# Side-chain swaps in a nanobody against a bacterial GAF domain-containing protein

Our target was a bacterial GAF domain-containing protein.

Target sequence: MIDGADRAVVLGVCGMSATDERSVRRVDRFEQVADGSFVWTRTSSGEFFLGRISGPLFEDHGLEALASELTYARTCRWTAEPVPEAEVPPATLRTFARGGRNFQQTHDDSVGAQSADVWRRRGR

Starting nanobody, numbered sequentially along the chain: EVQLVESGGGLVQPGGSLRLSCAASGFTFHRLSLIGWVRRAPGKGEELVAYIIVGYGETWYADSVKGRFTISADISKNTAYLQMNSLRVEDTAVYYCARLYQNAYEGGLVDYWGQGTLVTVSS

Predicted structure:
Amino acid sequence: MIDGADRAVVLGVCGMSATDERSVRRVDRFEQVADGSFVWTRTSSGEFFLGRISGPLFEDHGLEALASELTYARTCRWTAEPVPEAEVPPATLRTFARGGRNFQQTHDDSVGAQSADVWRRRGR
Amino acid sequence: EVQLVESGGGLVQPGGSLRLSCAASGFTFHRLSLIGWVRRAPGKGEELVAYIIVGYGETWYADSVKGRFTISADISKNTAYLQMNSLRVEDTAVYYCARLYQNAYEGGLVDYWGQGTLVTVSS
Repeated sequence: MIDGADRAVVLGVCGMSATDERSVRRVDRFEQVADGSFVWTRTSSGEFFLGRISGPLFEDHGLEALASELTYARTCRWTAEPVPEAEVPPATLRTFARGGRNFQQTHDDSVGAQSADVWRRRGR
Repeated sequence: EVQLVESGGGLVQPGGSLRLSCAASGFTFHRLSLIGWVRRAPGKGEELVAYIIVGYGETWYADSVKGRFTISADISKNTAYLQMNSLRVEDTAVYYCARLYQNAYEGGLVDYWGQGTLVTVSS
């Protein structure tokens, strides 16, 4: 079975599960993210992908979505190839280093700008 | 520059076999690359025939070829293959290698097209 971040990149989605009150609040915030917002992910092999979120939140309760923790998702257009670590915003790298293997949205203007620059070079 | 170069097409009799190759340049296959084959037959539009998630080996086939065609990839050679067995006249088409991406609402979409290789199945 393909790992959750790996499956998200393959399927062109970004998502999460909601099993407690904290994760339900995260889904609510995720739903409110503006179209075109940038998201970073780190795959099971340690590769970084940059994506752009679009469209409404949808639910997928199929067995693969459950296993991959992608039951609440939005469409996400990922870069075709991994982004070299040297091009990943330093703040994003630090967040993943703290144990983040999930999707990392850009939260401040500098990370957003750095992500946009990467997207201009590598996006689709 | 991304390029996909197909080879292995030709004329074959019904029931025969062909093996198509697709050599990639300008990018390197990685574990999550989606590589596939699309064919265009006379009087028909484009049909996605098969794809593979290169590193995982997960495959998909159109119903029209399931059981007869096998897609594979070799990361070390940066090459994908389509083994076509039990060929039928209706398999006659130009076959294009394609780099694909998935979209949850639109399905599989073609990112880059190869030049195509002609497969003719005729008595």

Every structure and outcome here came from computed predictions, and none was measured.

## 1. Y56→V

If the binder took on Y56→V, its engagement with the target was predicted to be preserved. In CDR2, the tyrosine had rested against target I2 and D6 and hydrogen-bonded to D6, whereas valine only grazed I2. Those contacts therefore seemed dispensable. With nothing gained, the starting design remained the parent sequence, the one on which the next swaps were made.

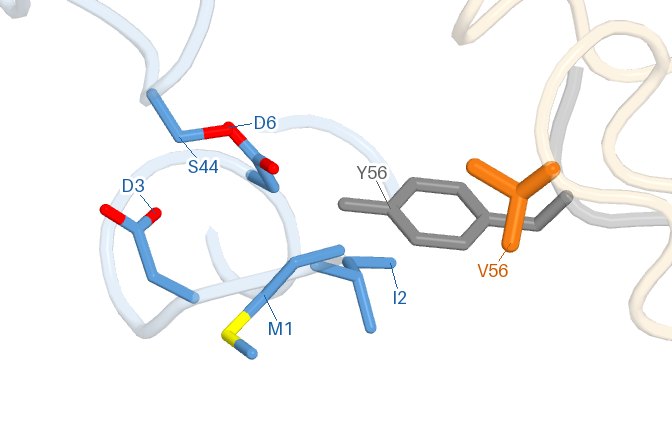
Y56→V near target I2, D6 and S44, with the old side chain gray, the new one orange and target residues blue. Each close-up shows one of several predicted models, with close polar atoms joined by dashes; the description keeps to bonds found in a majority of the models.

## 2. H30→V/L32→N/L100→Q

The predicted grip of the H30→V/L32→N/L100→Q variant loosened drastically. In CDR1, H30 had lain against target F49 and P82, and L32 against target D6, V9, V10 and F49. In CDR3, L100 had just brushed target R124. The variant could not be placed reliably. A polar asparagine may have suited that largely greasy patch poorly, but we could not blame any single swap.

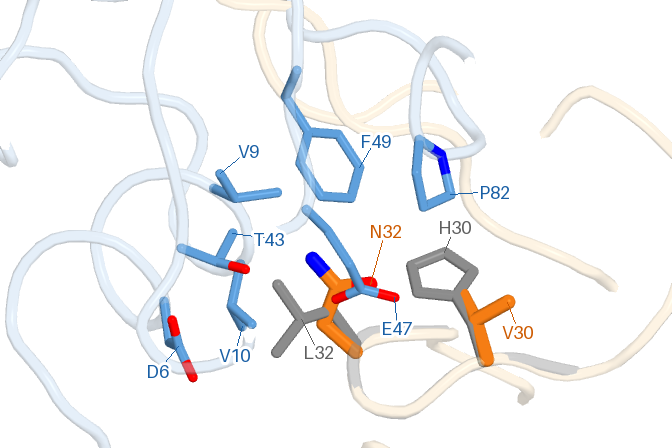
L32→N and H30→V laid onto the earlier design's pose, with target V9, V10, F49 and P82.

## 3. G108→V

In the model, G108→V rendered the binder far stickier toward the target. Neither residue at this CDR3 position kept a steady contact with the target, and binder Y105 actually lost its packing against target F58 and T75, so the contacts did not explain the gain. Perhaps replacing a flexible glycine restrained the loop. The swap entered the parent sequence.

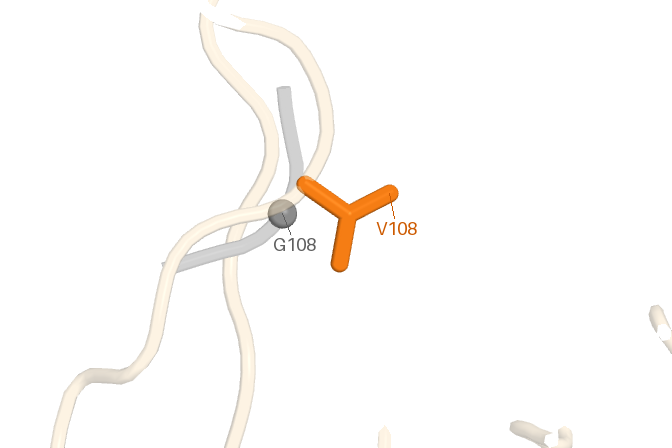
G108→V, with no target residue near enough to draw.

## 4. L32→I

With L32→I, the binder's engagement was expected to be impaired. Isoleucine met the same target residues as leucine: D6, V9, V10 and F49. Next door, however, binder R31 lost its salt bridge to target D6 and hydrogen bond to T43, and binder H30 stopped packing against target E47. Branching closer to the backbone may have disturbed CDR1, outweighing contacts gained in the other loops.

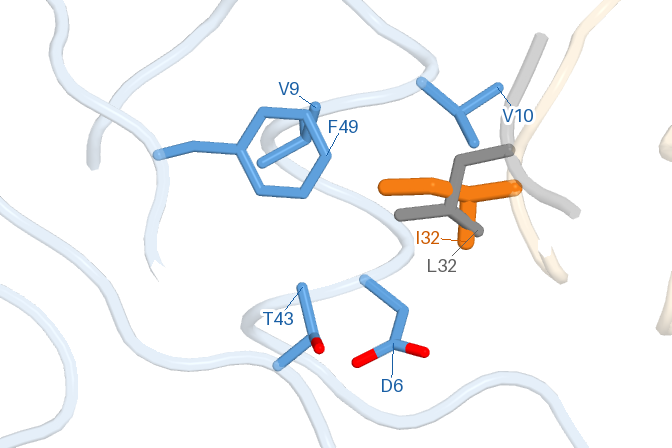
L32→I among target D6, V9, V10 and F49.

## 5. Y56→F

The computed grip of the Y56→F variant neither tightened nor loosened. In this parent sequence the tyrosine simply leaned on target I2, and phenylalanine did the same. A ring needs no hydroxyl to cover an aliphatic side chain, which probably explained the tie. Tyrosine stayed.

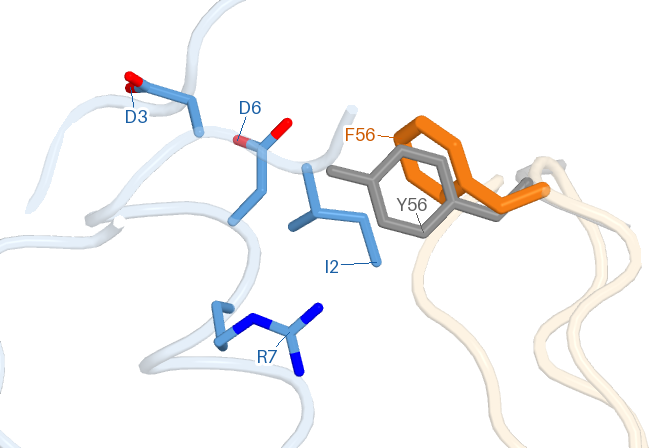
Y56→F beside target I2, D3, D6 and R7.

## 6. R31→M

R31→M made the binder stickier in the prediction. This CDR1 arginine had formed salt bridges with target D6 and E47 and hydrogen bonds with T43 and S45, while methionine merely skimmed S45 and E47.

Around it, the contacts shifted. Binder H30 let go of target E47 and hydrogen-bonded to the backbone of target A80. Binder Y56 gained a hydrogen bond to target S44, and binder R99 a salt bridge to target E81. That arrangement may have been worth more than the arginine's own bonds. M31 was carried forward.

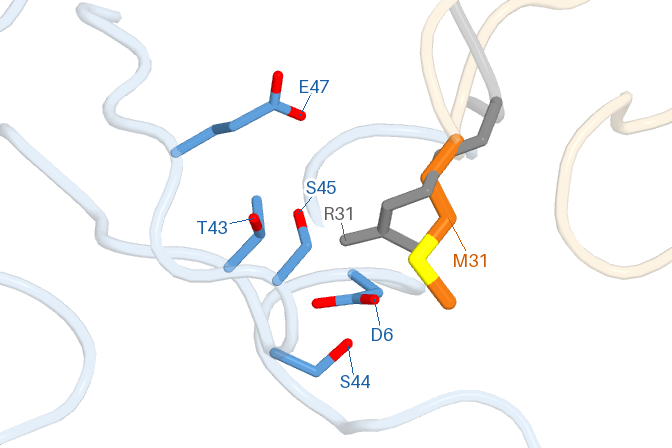
R31→M with target D6, T43, S45 and E47.

## 7. Y56→N

If the binder took on Y56→N, its engagement was predicted to be severely impaired. Tyrosine had covered target I2 and D6 and hydrogen-bonded to D6 and S44. With asparagine, the model found no trustworthy binding position. Since valine and phenylalanine had been tolerated earlier, the loss of nonpolar surface seemed a likelier cause than the loss of hydrogen bonds.

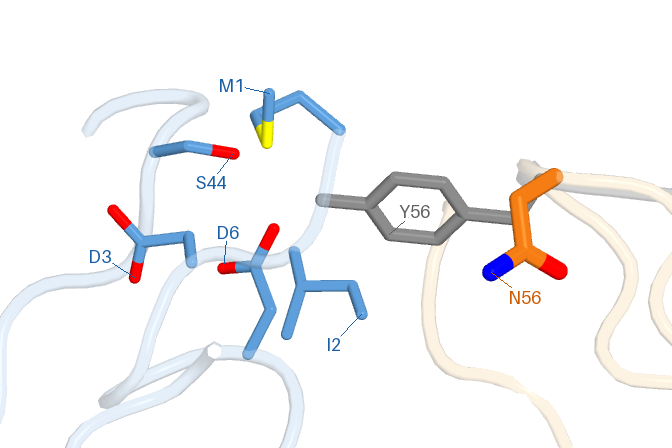
Y56→N near target I2, D6 and S44.

## 8. F27→H

The modelled grip of the F27→H variant loosened sharply. This CDR1 phenylalanine had only a glancing contact with target E81, and histidine sat more fully against it, so the contacts offered no explanation. Possibly the more hydrophobic ring helped support the loop itself.

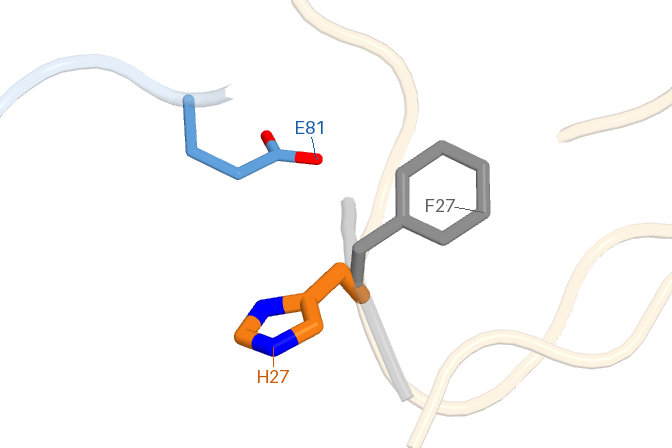
F27→H beside target E81.

## 9. H30→L

In the prediction, H30→L left the binder far less sticky. Histidine had nestled against target F49 and P82 while hydrogen-bonding to the backbone of A80, and the leucine variant had no dependable placement. Leucine offers neither a flat ring nor a side-chain hydrogen bond, and this site may have needed one or both.

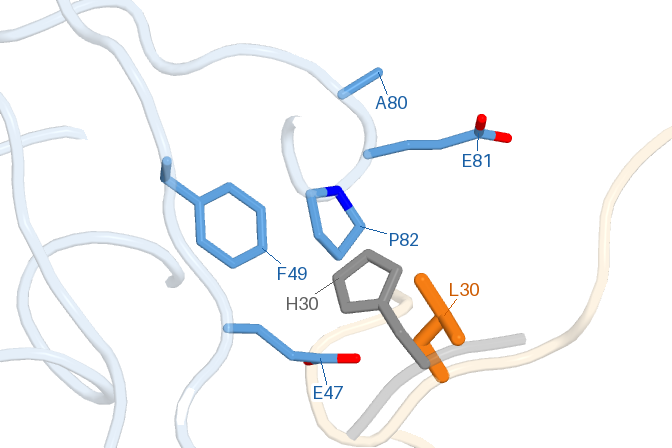
H30→L with target F49, A80 and P82.

## 10. G26→Y/Y56→L/Y105→W

With G26→Y/Y56→L/Y105→W, engagement was expected to be greatly impaired. In CDR1, Y26 brushed target E81, where glycine had made no lasting contact. Binder L56 gave up the tyrosine's contacts and only grazed target R7. In CDR3, W105 traded packing against target T75 for a hydrogen bond to it, and leaned on target P56. Binder L32 also lost target F49. The added bulk may have shifted the fit, though we could not separate the swaps' effects.

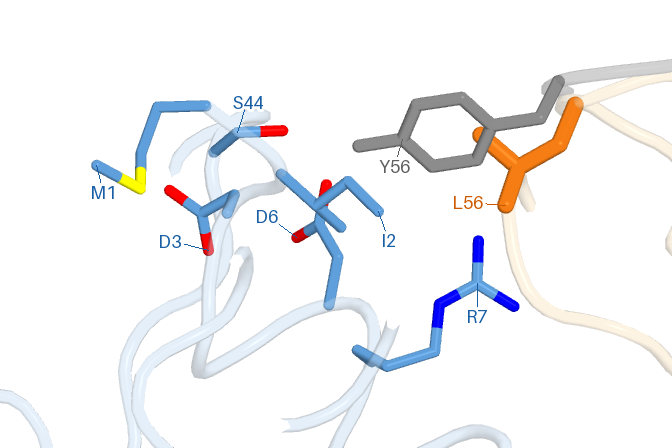
Y56→L near target I2, D6, R7 and S44.

## 11. Q102→K

The predicted grip of the Q102→K variant was essentially unchanged. Glutamine and lysine at this CDR3 position both lay against target L11. Each has a run of methylene groups that can meet a leucine, so the stem probably mattered more than the tip. The parent sequence kept glutamine.

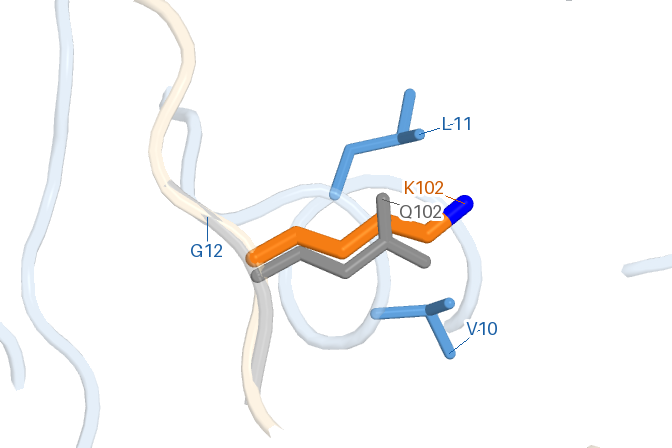
Q102→K beside target V10, L11 and G12.

## 12. Q102→R/A104→P/Y105→F

Together, Q102→R/A104→P/Y105→F rendered the modelled binder stickier. Binder R102 kept the contact with target L11, although it came near the like charge of target R7. Binder A104 had touched only target F58, whereas proline reached V13, F58 and T75. The binder's ring at 105 moved from target T75 to F58.

Broader nonpolar packing and a stiffer CDR3 were plausible reasons, but the credit belonged to the set. All three swaps joined the parent sequence.

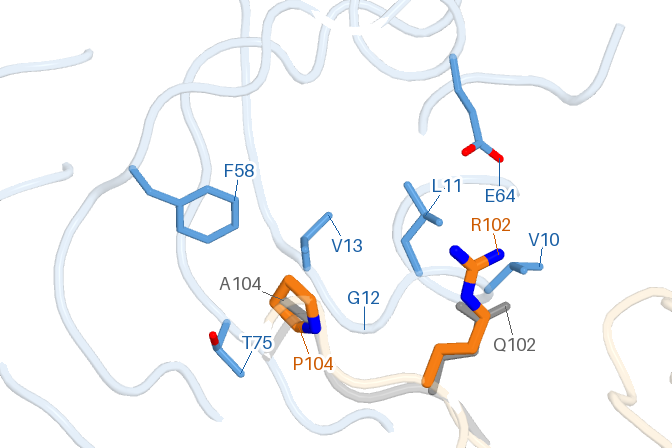
A104→P and Q102→R with target L11, V13, F58 and T75.

## 13. Y101→R

If the binder took on Y101→R, its engagement was predicted to hold steady. This CDR3 tyrosine had lain against target R77 and R124, hydrogen-bonding to R77. Arginine still met R124 but brought a positive charge close to R77. Binder R99 lost its salt bridge to target E81, while binder D111 gained packing against target R124. The changes apparently balanced out or mattered little, and tyrosine stayed.

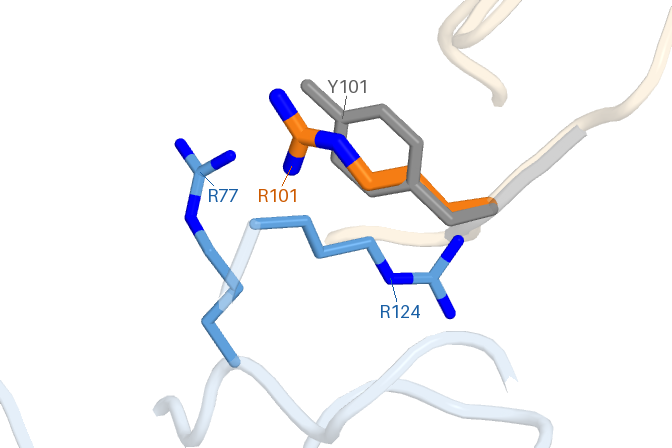
Y101→R with target R77 and R124.

## 14. Y101→E

The computed grip of the Y101→E variant was no tighter and no looser. Glutamate kept the packing against target R77 and R124 and formed salt bridges with them. Why did matching the charge not help? Perhaps the bridges only repaid the cost of stripping water from the charged groups. With either charge tolerated, this position looked permissive, and the parent sequence stood.

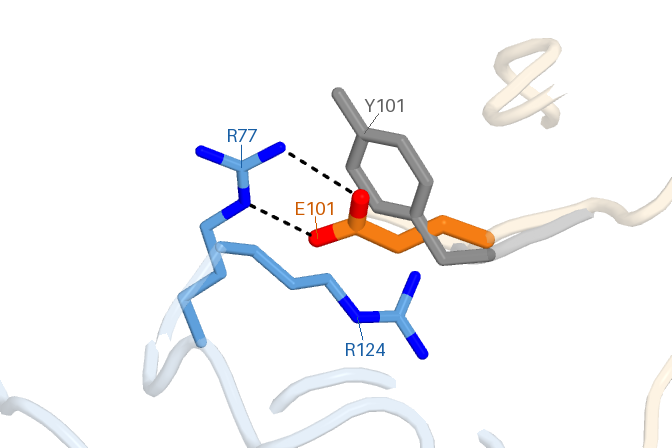
Y101→E with target R77 and R124.

## 15. L100→R

In the model, L100→R made the binder much less sticky. Leucine had scarcely reached target R124, yet the arginine variant could not be positioned with any certainty. So light a contact hardly accounted for the loss. Repulsion from R124 or a disturbed CDR3 shape might have been responsible.

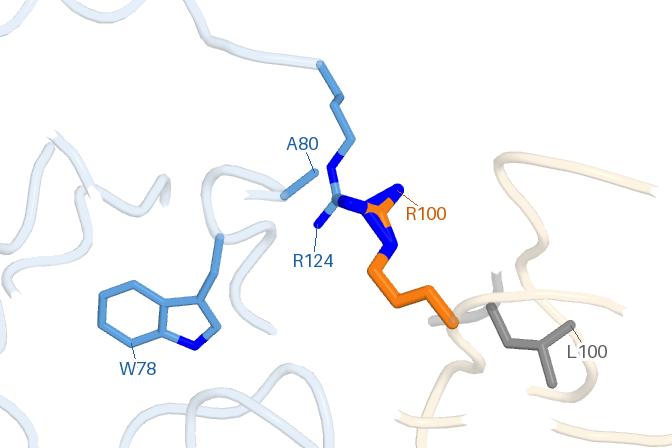
L100→R near target W78, A80 and R124.

## 16. R102→Q/P104→A/F105→L

With R102→Q/P104→A/F105→L, engagement was expected to suffer badly. Binder Q102 still met target L11, but binder A104 kept only target F58, losing V13 and T75. Binder L105 gave up the ring's contact with target F58 and just skimmed T75. Thinner packing across this patch was a likely cause. Because Q102 and A104 had served in an earlier parent sequence alongside Y105, the size of the drop hinted that an aromatic ring at 105 mattered.

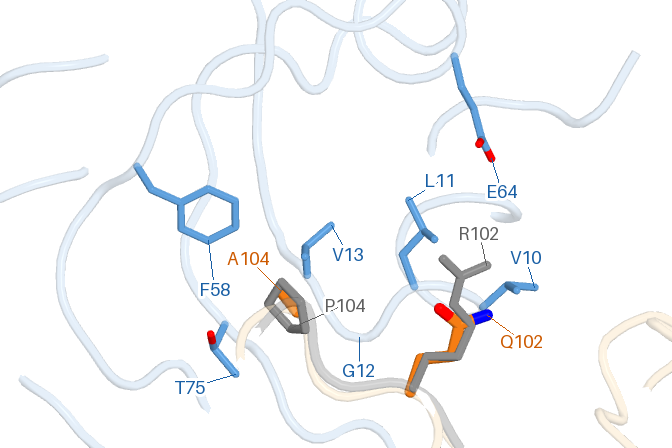
P104→A and R102→Q with target L11, V13, F58 and T75.

## 17. Y56→F

The predicted grip of the Y56→F variant, now made on the newer parent sequence, neither tightened nor loosened. Phenylalanine stayed against target I2 and D6 but could not keep the hydrogen bonds to D6 and S44. That suggested those bonds added little, and the swap was not carried forward.

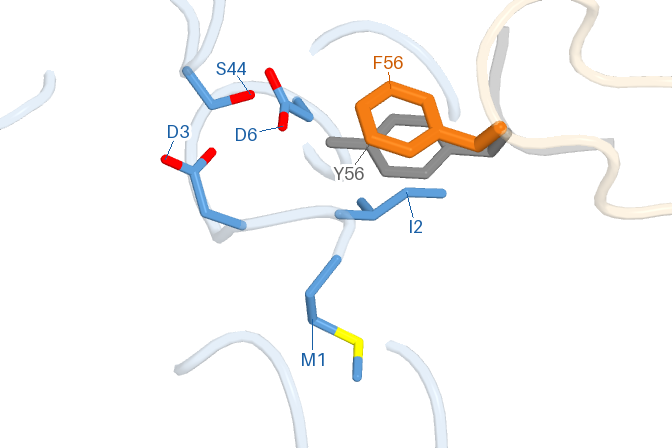
Y56→F near target I2, D6 and S44.

## 18. I53→L

I53→L left the modelled binder no more or less sticky. Both isomers at this CDR2 position rested on target V10, and binder E58 picked up a contact with target I2. Either aliphatic shape seemed able to cover the valine, and the parent sequence kept isoleucine.

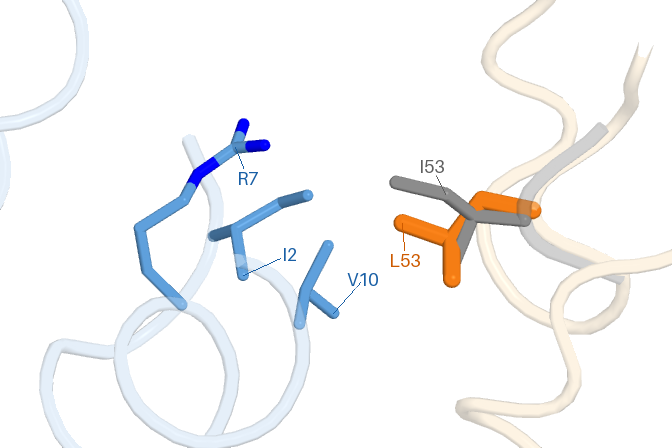
I53→L with target I2, R7 and V10.

## The best design and what the predictions favored

The top-ranked design was the one from step 12, carrying R31→M/Q102→R/A104→P/Y105→F/G108→V. It was predicted to bind far better than the start, and its interface was modelled with confidence.

Final sequence: EVQLVESGGGLVQPGGSLRLSCAASGFTFHMLSLIGWVRRAPGKGEELVAYIIVGYGETWYADSVKGRFTISADISKNTAYLQMNSLRVEDTAVYYCARLYRNPFEGVLVDYWGQGTLVTVSS

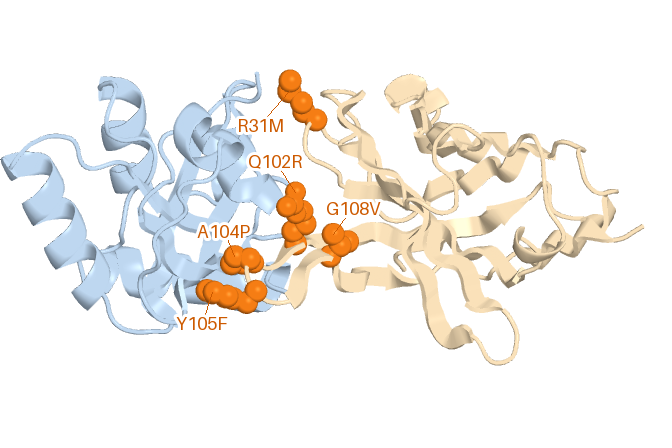
The whole final complex, with the target pale blue, the binder pale orange and side chains that differ from the start as orange spheres.

So what did this target want? In CDR1, the predictions favored phenylalanine at 27, histidine at 30 against target F49, P82 and the A80 backbone, and leucine at 32 over target V9, V10 and F49. At binder position 31 they preferred methionine to a salt-bridging arginine.

In CDR3, they favored valine over glycine at 108, despite its lack of steady target contact. They also favored R102, P104 and F105 as a group, covering target L11, V13, F58 and T75. Binder E58, R99 and D111 formed salt bridges with target R7, E81 and R124 respectively, though no swap tested them.

The binder had more freedom elsewhere. Position 53 accepted either leucine or isoleucine, 56 accepted tyrosine, phenylalanine or valine, and 101 accepted tyrosine or either charge.

The single swaps to avoid were F27→H, H30→L, L32→I, Y56→N and L100→R, along with the combinations in steps 2, 10 and 16. Overall, the predictions favored keeping well-fitted rings and nonpolar side chains over adding salt bridges.